Single changes in a nanobody against ribosomal protein uL22

The target is bacterial large ribosomal subunit protein uL22: MQMQARYIPSEYRALYRYARISPRKARLVVDVVRNKQVDEALAILSTMPHRAARMVEKVIASALANAIDQQEPDPKKLHVVKIWVDEGPRLKRLRPISRGMATIIQRRMCHIGVHLGYPERG

The starting nanobody, numbered sequentially rather than by an antibody scheme, is: EVQLVESGGGLVQPGGSLTLSCAASGSVGALLYMAWYRQAPGKKRELVAGIDIFGSTDYADSVKGRFTISRDNAKNSVYLQMNSLRAEDTAVYYCAVSEGYNPPPEHWGQGTLVTVSS

Modelled complex:
Amino acid sequence: MQMQARYIPSEYRALYRYARISPRKARLVVDVVRNKQVDEALAILSTMPHRAARMVEKVIASALANAIDQQEPDPKKLHVVKIWVDEGPRLKRLRPISRGMATIIQRRMCHIGVHLGYPERG
Amino acid sequence: EVQLVESGGGLVQPGGSLTLSCAASGSVGALLYMAWYRQAPGKKRELVAGIDIFGSTDYADSVKGRFTISRDNAKNSVYLQMNSLRAEDTAVYYCAVSEGYNPPPEHWGQGTLVTVSS
Repeated sequence: MQMQARYIPSEYRALYRYARISPRKARLVVDVVRNKQVDEALAILSTMPHRAARMVEKVIASALANAIDQQEPDPKKLHVVKIWVDEGPRLKRLRPISRGMATIIQRRMCHIGVHLGYPERG
Repeated sequence: EVQLVESGGGLVQPGGSLTLSCAASGSVGALLYMAWYRQAPGKKRELVAGIDIFGSTDYADSVKGRFTISRDNAKNSVYLQMNSLRAEDTAVYYCAVSEGYNPPPEHWGQGTLVTVSS
């Protein structure tokens, strides 16, 4: 009986589109966890009270679930090898400023992407 | 919204076994933490077992060696295998999950009754 070799990818990905958080706030969080081992990244994020941290947690968790589904041998040892924030569309909102009057403001959105894998070898 | 559906409770004799199941649905990615809690009449709700997304487990001392928690990430489901059941295990068992990495859980099931009685 001949067994077929099982493919085990070295990189796992996820994308969180249309996150209702400004790209600036999202980038501050993303920068904290870039290149961290994934268990350390999740631990750091768990201590942060910001909405952006919850969103970054979700995108990392999604990539991690993909890794586990694809039978990654040691998910804890994966690193956040690539993580980024793209600007998304803006939403126009009415903001009351006085009785019977409003101004138009724009609410920003972003897209947060992540790759989990192992650091490059030089 | 995360929604939890529990099953597997019932009446069992001392020394018997039951398996509790809980499936999570709704707008979810992976759930970073899943757990079972229980509440006996007149007592506070207590952690029975928890499991994180890496498969790392934690058990109450009173159930170690008898209960086993597991999860199926593809189904967003958590299971509790309960062996060597005792009368003091009688309680309502609650599935609980969190989208954050650590406790406390954010979402709770309605509970399933486990009765251990002769």

All structures and binding outcomes here come from a model's predictions, and none has been measured.

1. With A30R in place, the binder is predicted to fall far short of the starting design. Ala30, in the binder's CDR1, rests against target Ala61, and with arginine there the model cannot place the nanobody reliably. A long, charged side chain is probably a poor match for this small nonpolar spot on a helix.

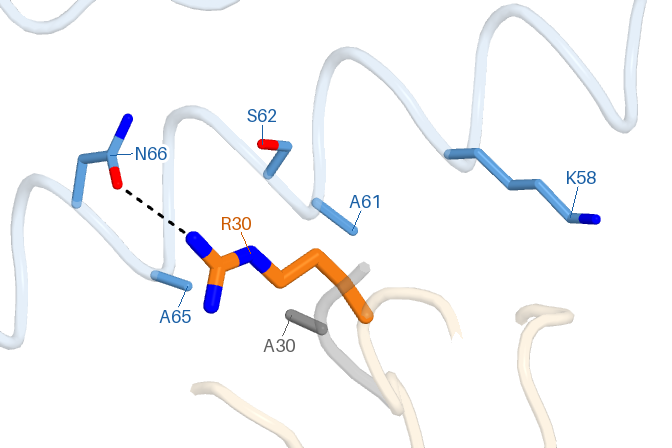
A30R, with the old side chain in gray, the new one in orange, and target Lys58, Ala61, Ser62, Ala65 and Asn66 in blue. In every panel, a dashed line is a polar contact in that particular model; the discussion ignores those that don't recur across predictions.

2. Per the model, G100N probably lowers affinity relative to the start. Gly100 in CDR3 only grazes target Glu57. Asparagine brushes both Glu57 and target Arg54 without engaging either firmly, while binder Leu32 loses its contact with Glu57. The amide seems to disturb nearby packing and offer little in return.

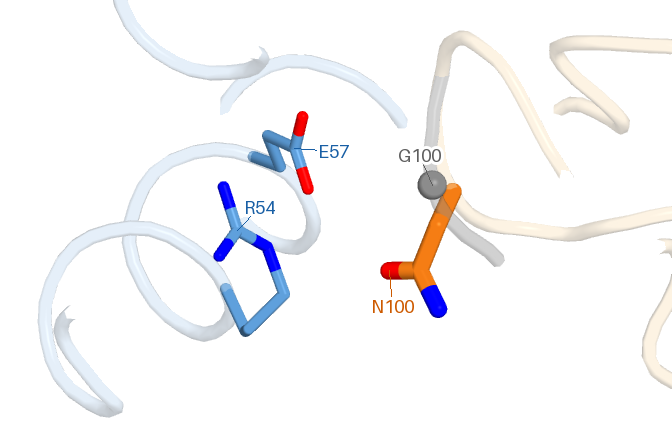
G100N beside target Arg54 and Glu57.

3. The E99L mutant is expected to bind less avidly than the start. Glu99 in CDR3 forms a salt bridge with target Lys58, which an uncharged leucine cannot do. Losing that pairing is the likely cost, although the new complex is too uncertain to show where leucine sits.

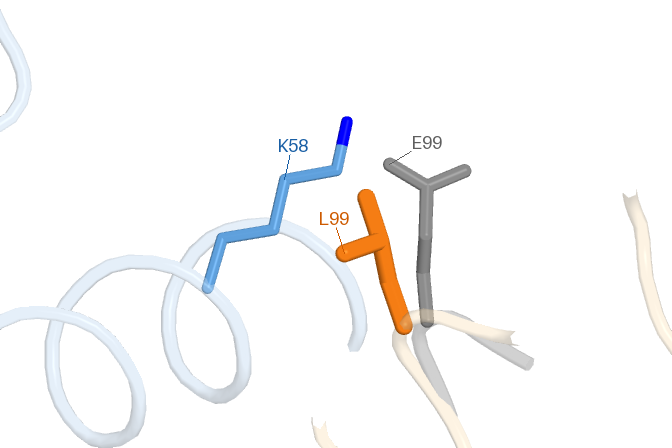
E99L beside target Lys58.

4. The G100E variant's predicted binding is weaker than that of the start. Glutamate lies against target Arg54, but it also brings its negative charge near target Glu57, and binder Leu32 again loses contact with Glu57. Repulsion and lost packing plausibly outweigh any benefit from reaching the arginine.

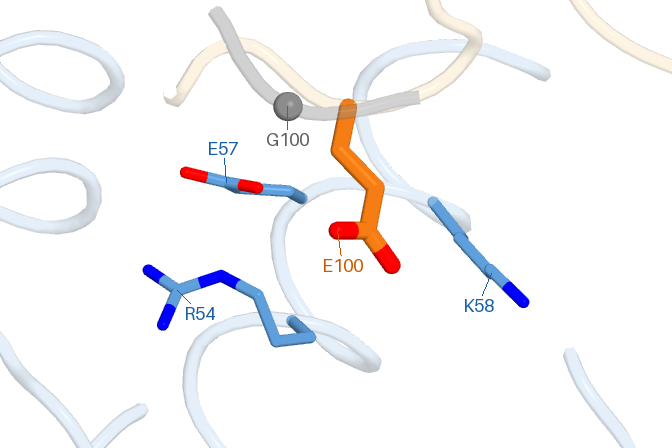
G100E with target Arg54, Glu57 and Lys58.

5. The model says F54L weakens the interface compared with the start. Phe54 in CDR2 nestles among target Val38, Asp39, Leu42, Leu64, Pro75 and Lys76, a largely hydrophobic pocket. The leucine variant yields no dependable binding arrangement. Leucine is hydrophobic too, so the pocket may need the size and flat shape of the ring.

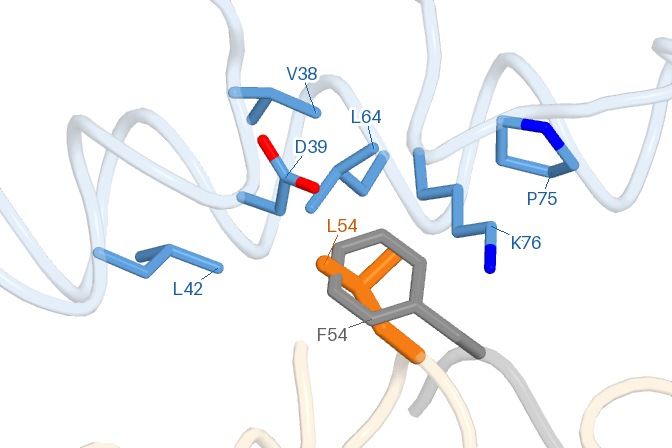
F54L among target Val38, Asp39, Leu42, Leu64, Pro75 and Lys76.

6. With L32K in place, the binder underperforms the start in the prediction. Leu32 in CDR1 lies against target Leu42, Glu57 and Ala61. Lysine could in principle pair with Glu57, but the model finds no convincing fit, perhaps because the charge would be partly buried beside the nonpolar residues.

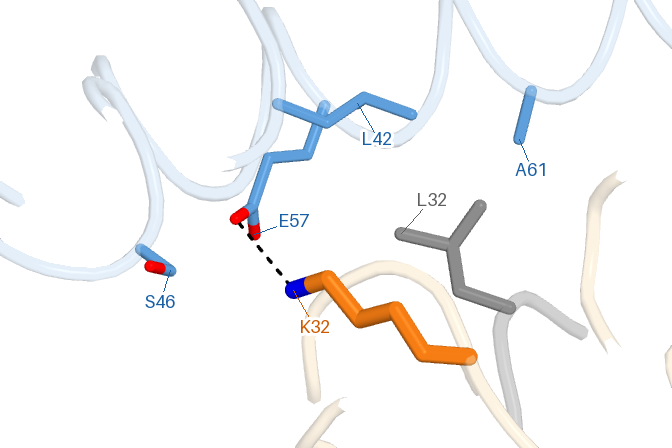
L32K with target Leu42, Ser46, Glu57 and Ala61.

7. Per the model, N102D probably reduces affinity relative to the start. Asn102 in CDR3 hydrogen-bonds to target Ser46, whereas the aspartate variant cannot be positioned with confidence. The two side chains are almost the same shape, which points to the added negative charge or the lost hydrogen-bond donor.

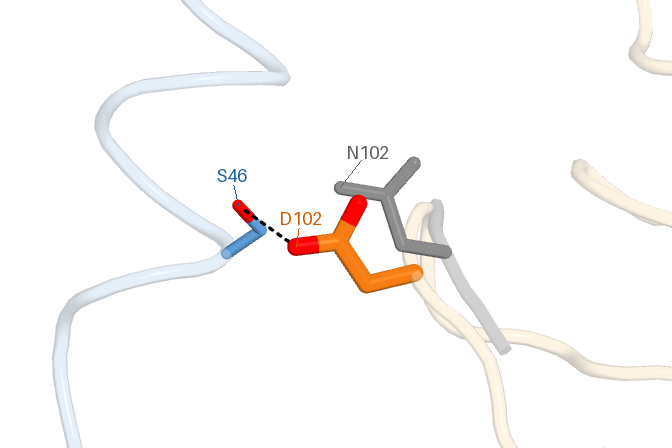
N102D beside target Ser46.

8. The Y101K mutant is expected to bind far less avidly than the start. Tyr101 in CDR3 leans on target Leu42, and with lysine there the binding geometry becomes uncertain. A broad ring can shield a leucine from water, a job that a flexible, charged chain probably does poorly. None of the changes up to here is kept.

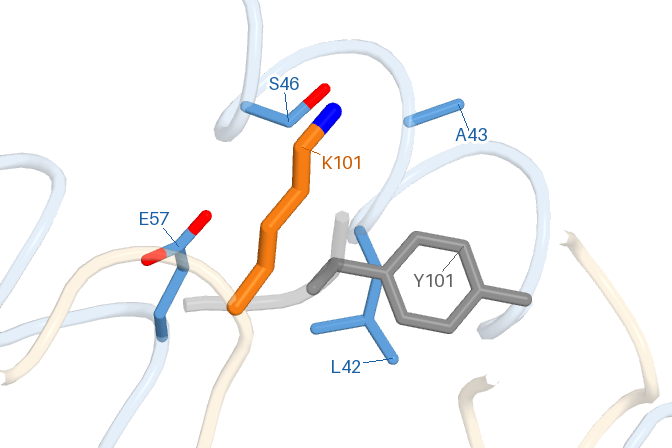
Y101K with target Leu42, Ala43, Ser46 and Glu57.

9. The N102K variant's computed binding surpasses that of the start, making it the best design so far. The hydrogen bond from Asn102 to target Ser46 gives way to lysine lying against the same serine. That swap does not by itself explain the gain, though the contrast with aspartate suggests that a longer or positively charged side chain suits the position. Lys102 is carried forward.

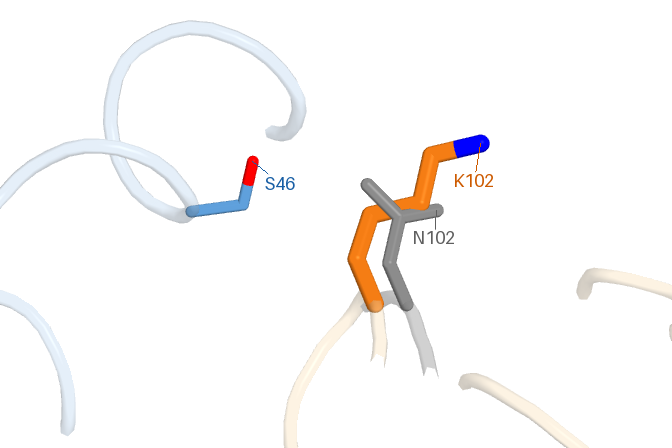
N102K beside target Ser46.

10. The model says G100R strengthens the interface of the N102K design. Where glycine hardly reached target Glu57, arginine forms a salt bridge with it. It also runs alongside target Arg54, putting like charges close together, but the salt bridge appears to be worth that cost. This fits the loss seen with the oppositely charged glutamate. N102K/G100R becomes the best design so far.

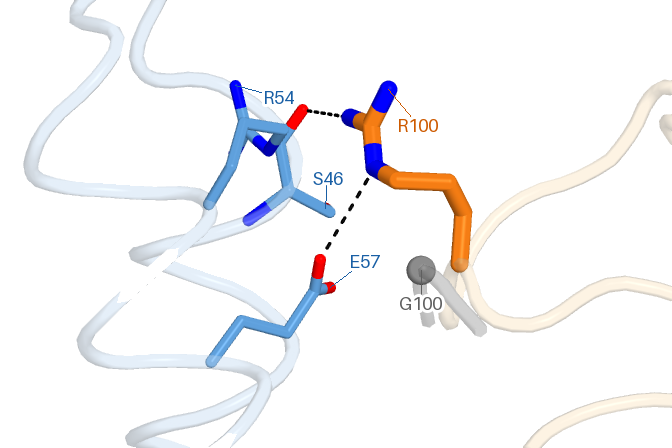
G100R with target Ser46, Arg54 and Glu57.

11. With F54G in place, the binder is predicted to do far worse than the best design so far. Glycine removes the whole side chain from the pocket around target Val38, Leu42 and Leu64, and no trustworthy complex emerges. Together with F54L, this suggests that the ring anchors the interface. Glycine may also loosen CDR2.

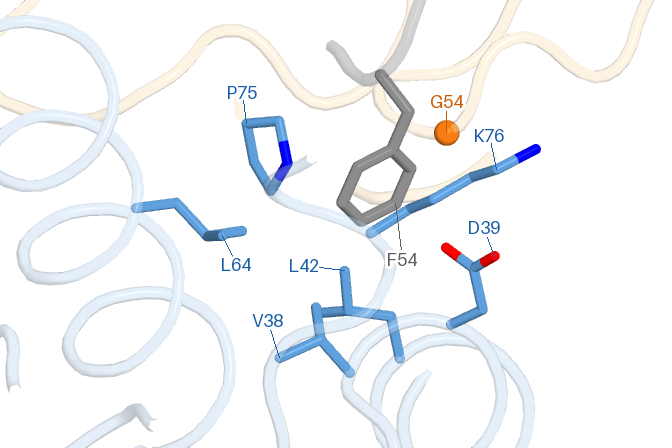
F54G among target Val38, Asp39, Leu42, Leu64, Pro75 and Lys76.

12. Per the model, R100D probably drops affinity far below that of the best design so far. The change gives up the salt bridge to target Glu57 and would set a negative charge near that same glutamate. Repulsion is a reasonable inference, as with G100E, but the modelled complex is too doubtful to supply contacts.

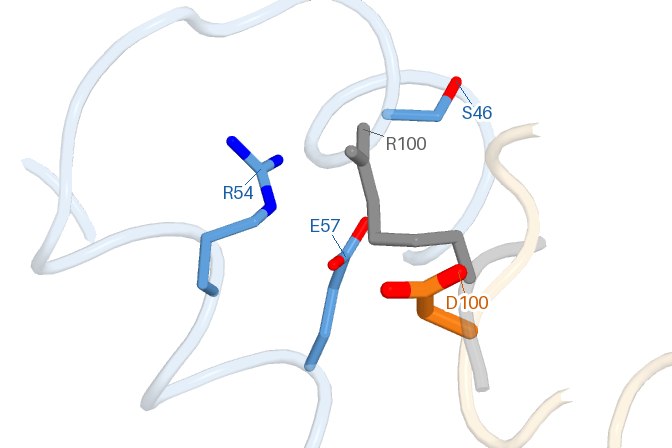
R100D with target Ser46, Arg54 and Glu57.

13. The I53V mutant is expected to bind about as well as the best design so far. Ile53 in CDR2 touches target Leu64 and Ile68 in that design, while valine, one carbon smaller, reaches only Leu64. The Ile68 contact therefore seems to add little. With no gain from the change, Ile53 stays.

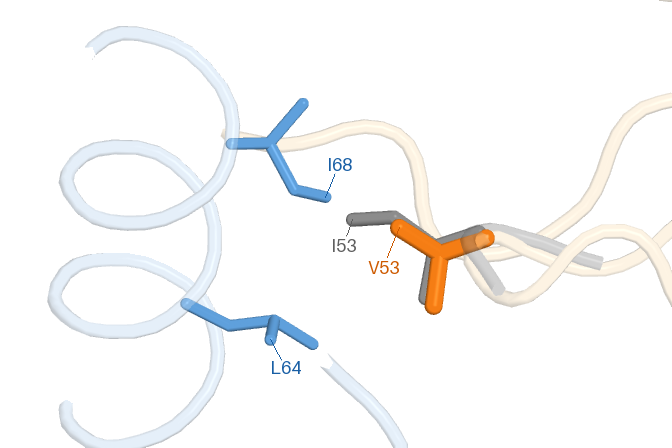
I53V beside target Leu64 and Ile68.

14. The R100W variant's predicted binding falls far behind that of the best design so far. Tryptophan lies against target Arg54 and Lys58 but cannot form the salt bridge to Glu57. Elsewhere, binder Ala30 picks up target Ala65 and binder Leu32 loses target Leu42, hinting at a shift in how the nanobody sits. Bulk appears to be no substitute for the charge pair.

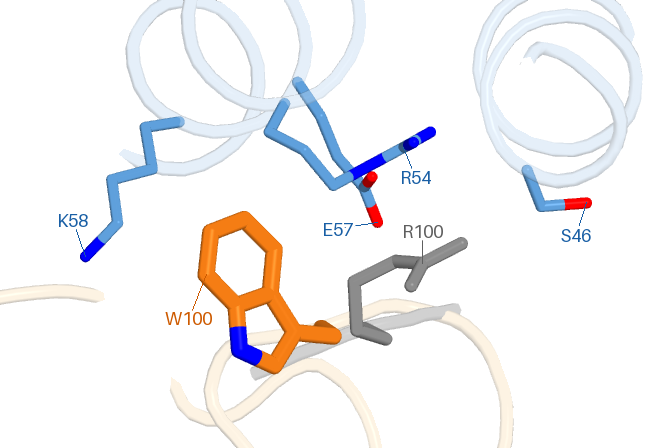
R100W with target Ser46, Arg54, Glu57 and Lys58.

15. The model says A30V strengthens the interface over the best design so far. Valine keeps alanine's contact with target Ala61 and extends to Ala65, one helical turn along. A compact hydrophobic group probably covers this alanine patch more fully, without the length and charge of arginine. Val30 is kept alongside Arg100 and Lys102.

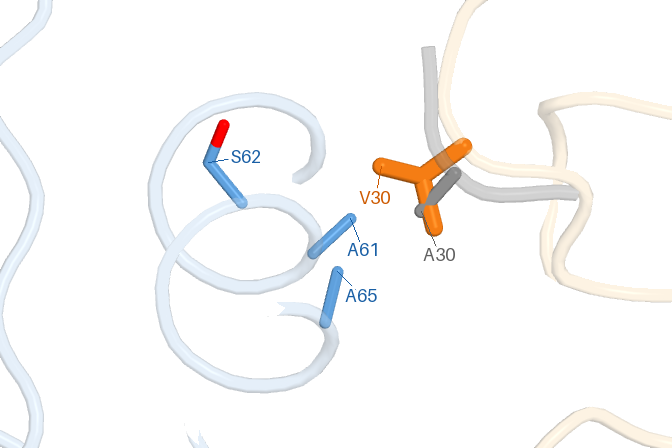
A30V with target Ala61, Ser62 and Ala65.

16. With L32Y in place, the binder is predicted to trail the best design so far by a wide margin. In that design Leu32 touches target Glu57 and Ala61. Tyrosine contacts Leu42 and Glu57 and hydrogen-bonds to the latter, but leaves Ala61. Binder Val30 also loses target Ala65, and the hydrogen bonds from binder Ser56 to target Lys76 and from the binder's Tyr101 backbone to Glu57 disappear. The larger ring seems to win its local contacts by displacing others.

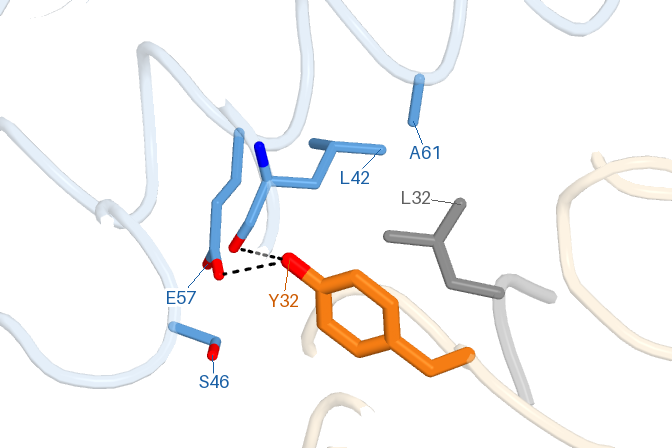
L32Y with target Leu42, Ser46, Glu57 and Ala61.

The best design overall is A30V/G100R/N102K, which has a confidently modelled interface and ranks far above the start in predicted binding: EVQLVESGGGLVQPGGSLTLSCAASGSVGVLLYMAWYRQAPGKKRELVAGIDIFGSTDYADSVKGRFTISRDNAKNSVYLQMNSLRAEDTAVYYCAVSERYKPPPEHWGQGTLVTVSS

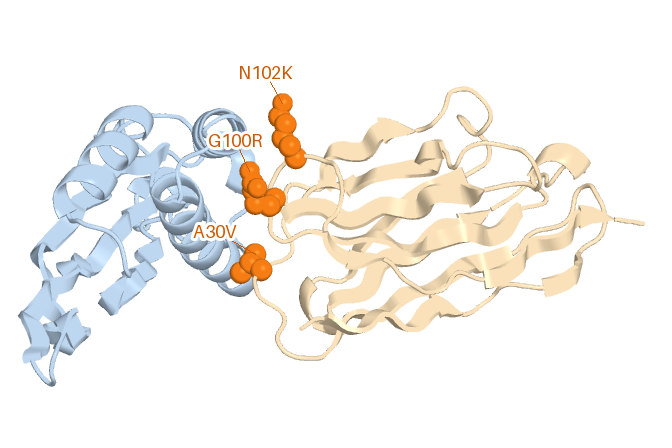
The final complex, with the target in pale blue, the binder in pale orange and the A30V/G100R/N102K side chains as orange spheres.

Against this helical face of uL22, the predictions favor hydrophobic side chains of well-matched size. Binder position 54 does best with phenylalanine in the pocket around target Leu42 and Leu64, position 101 with tyrosine over Leu42 and Ala43, position 32 with leucine beside Ala61, and position 30 with valine across Ala61 and Ala65. Position 53 accepts either isoleucine or valine.

Among the polar positions, they favor arginine at 100 to pair with target Glu57, and lysine at 102 against target Ser46. Glutamate is preferred to leucine at 99, although its salt bridge to target Lys58 is not among the final design's contacts. Binder Ser56 hydrogen-bonds to target Lys76, but no variant tests it directly.

The changes that the predictions disfavor are a smaller side chain at 54, a long positive one at 30, 32 or 101, an acidic one at 100 or 102, asparagine at 100, and a bulky aromatic at 32 or 100.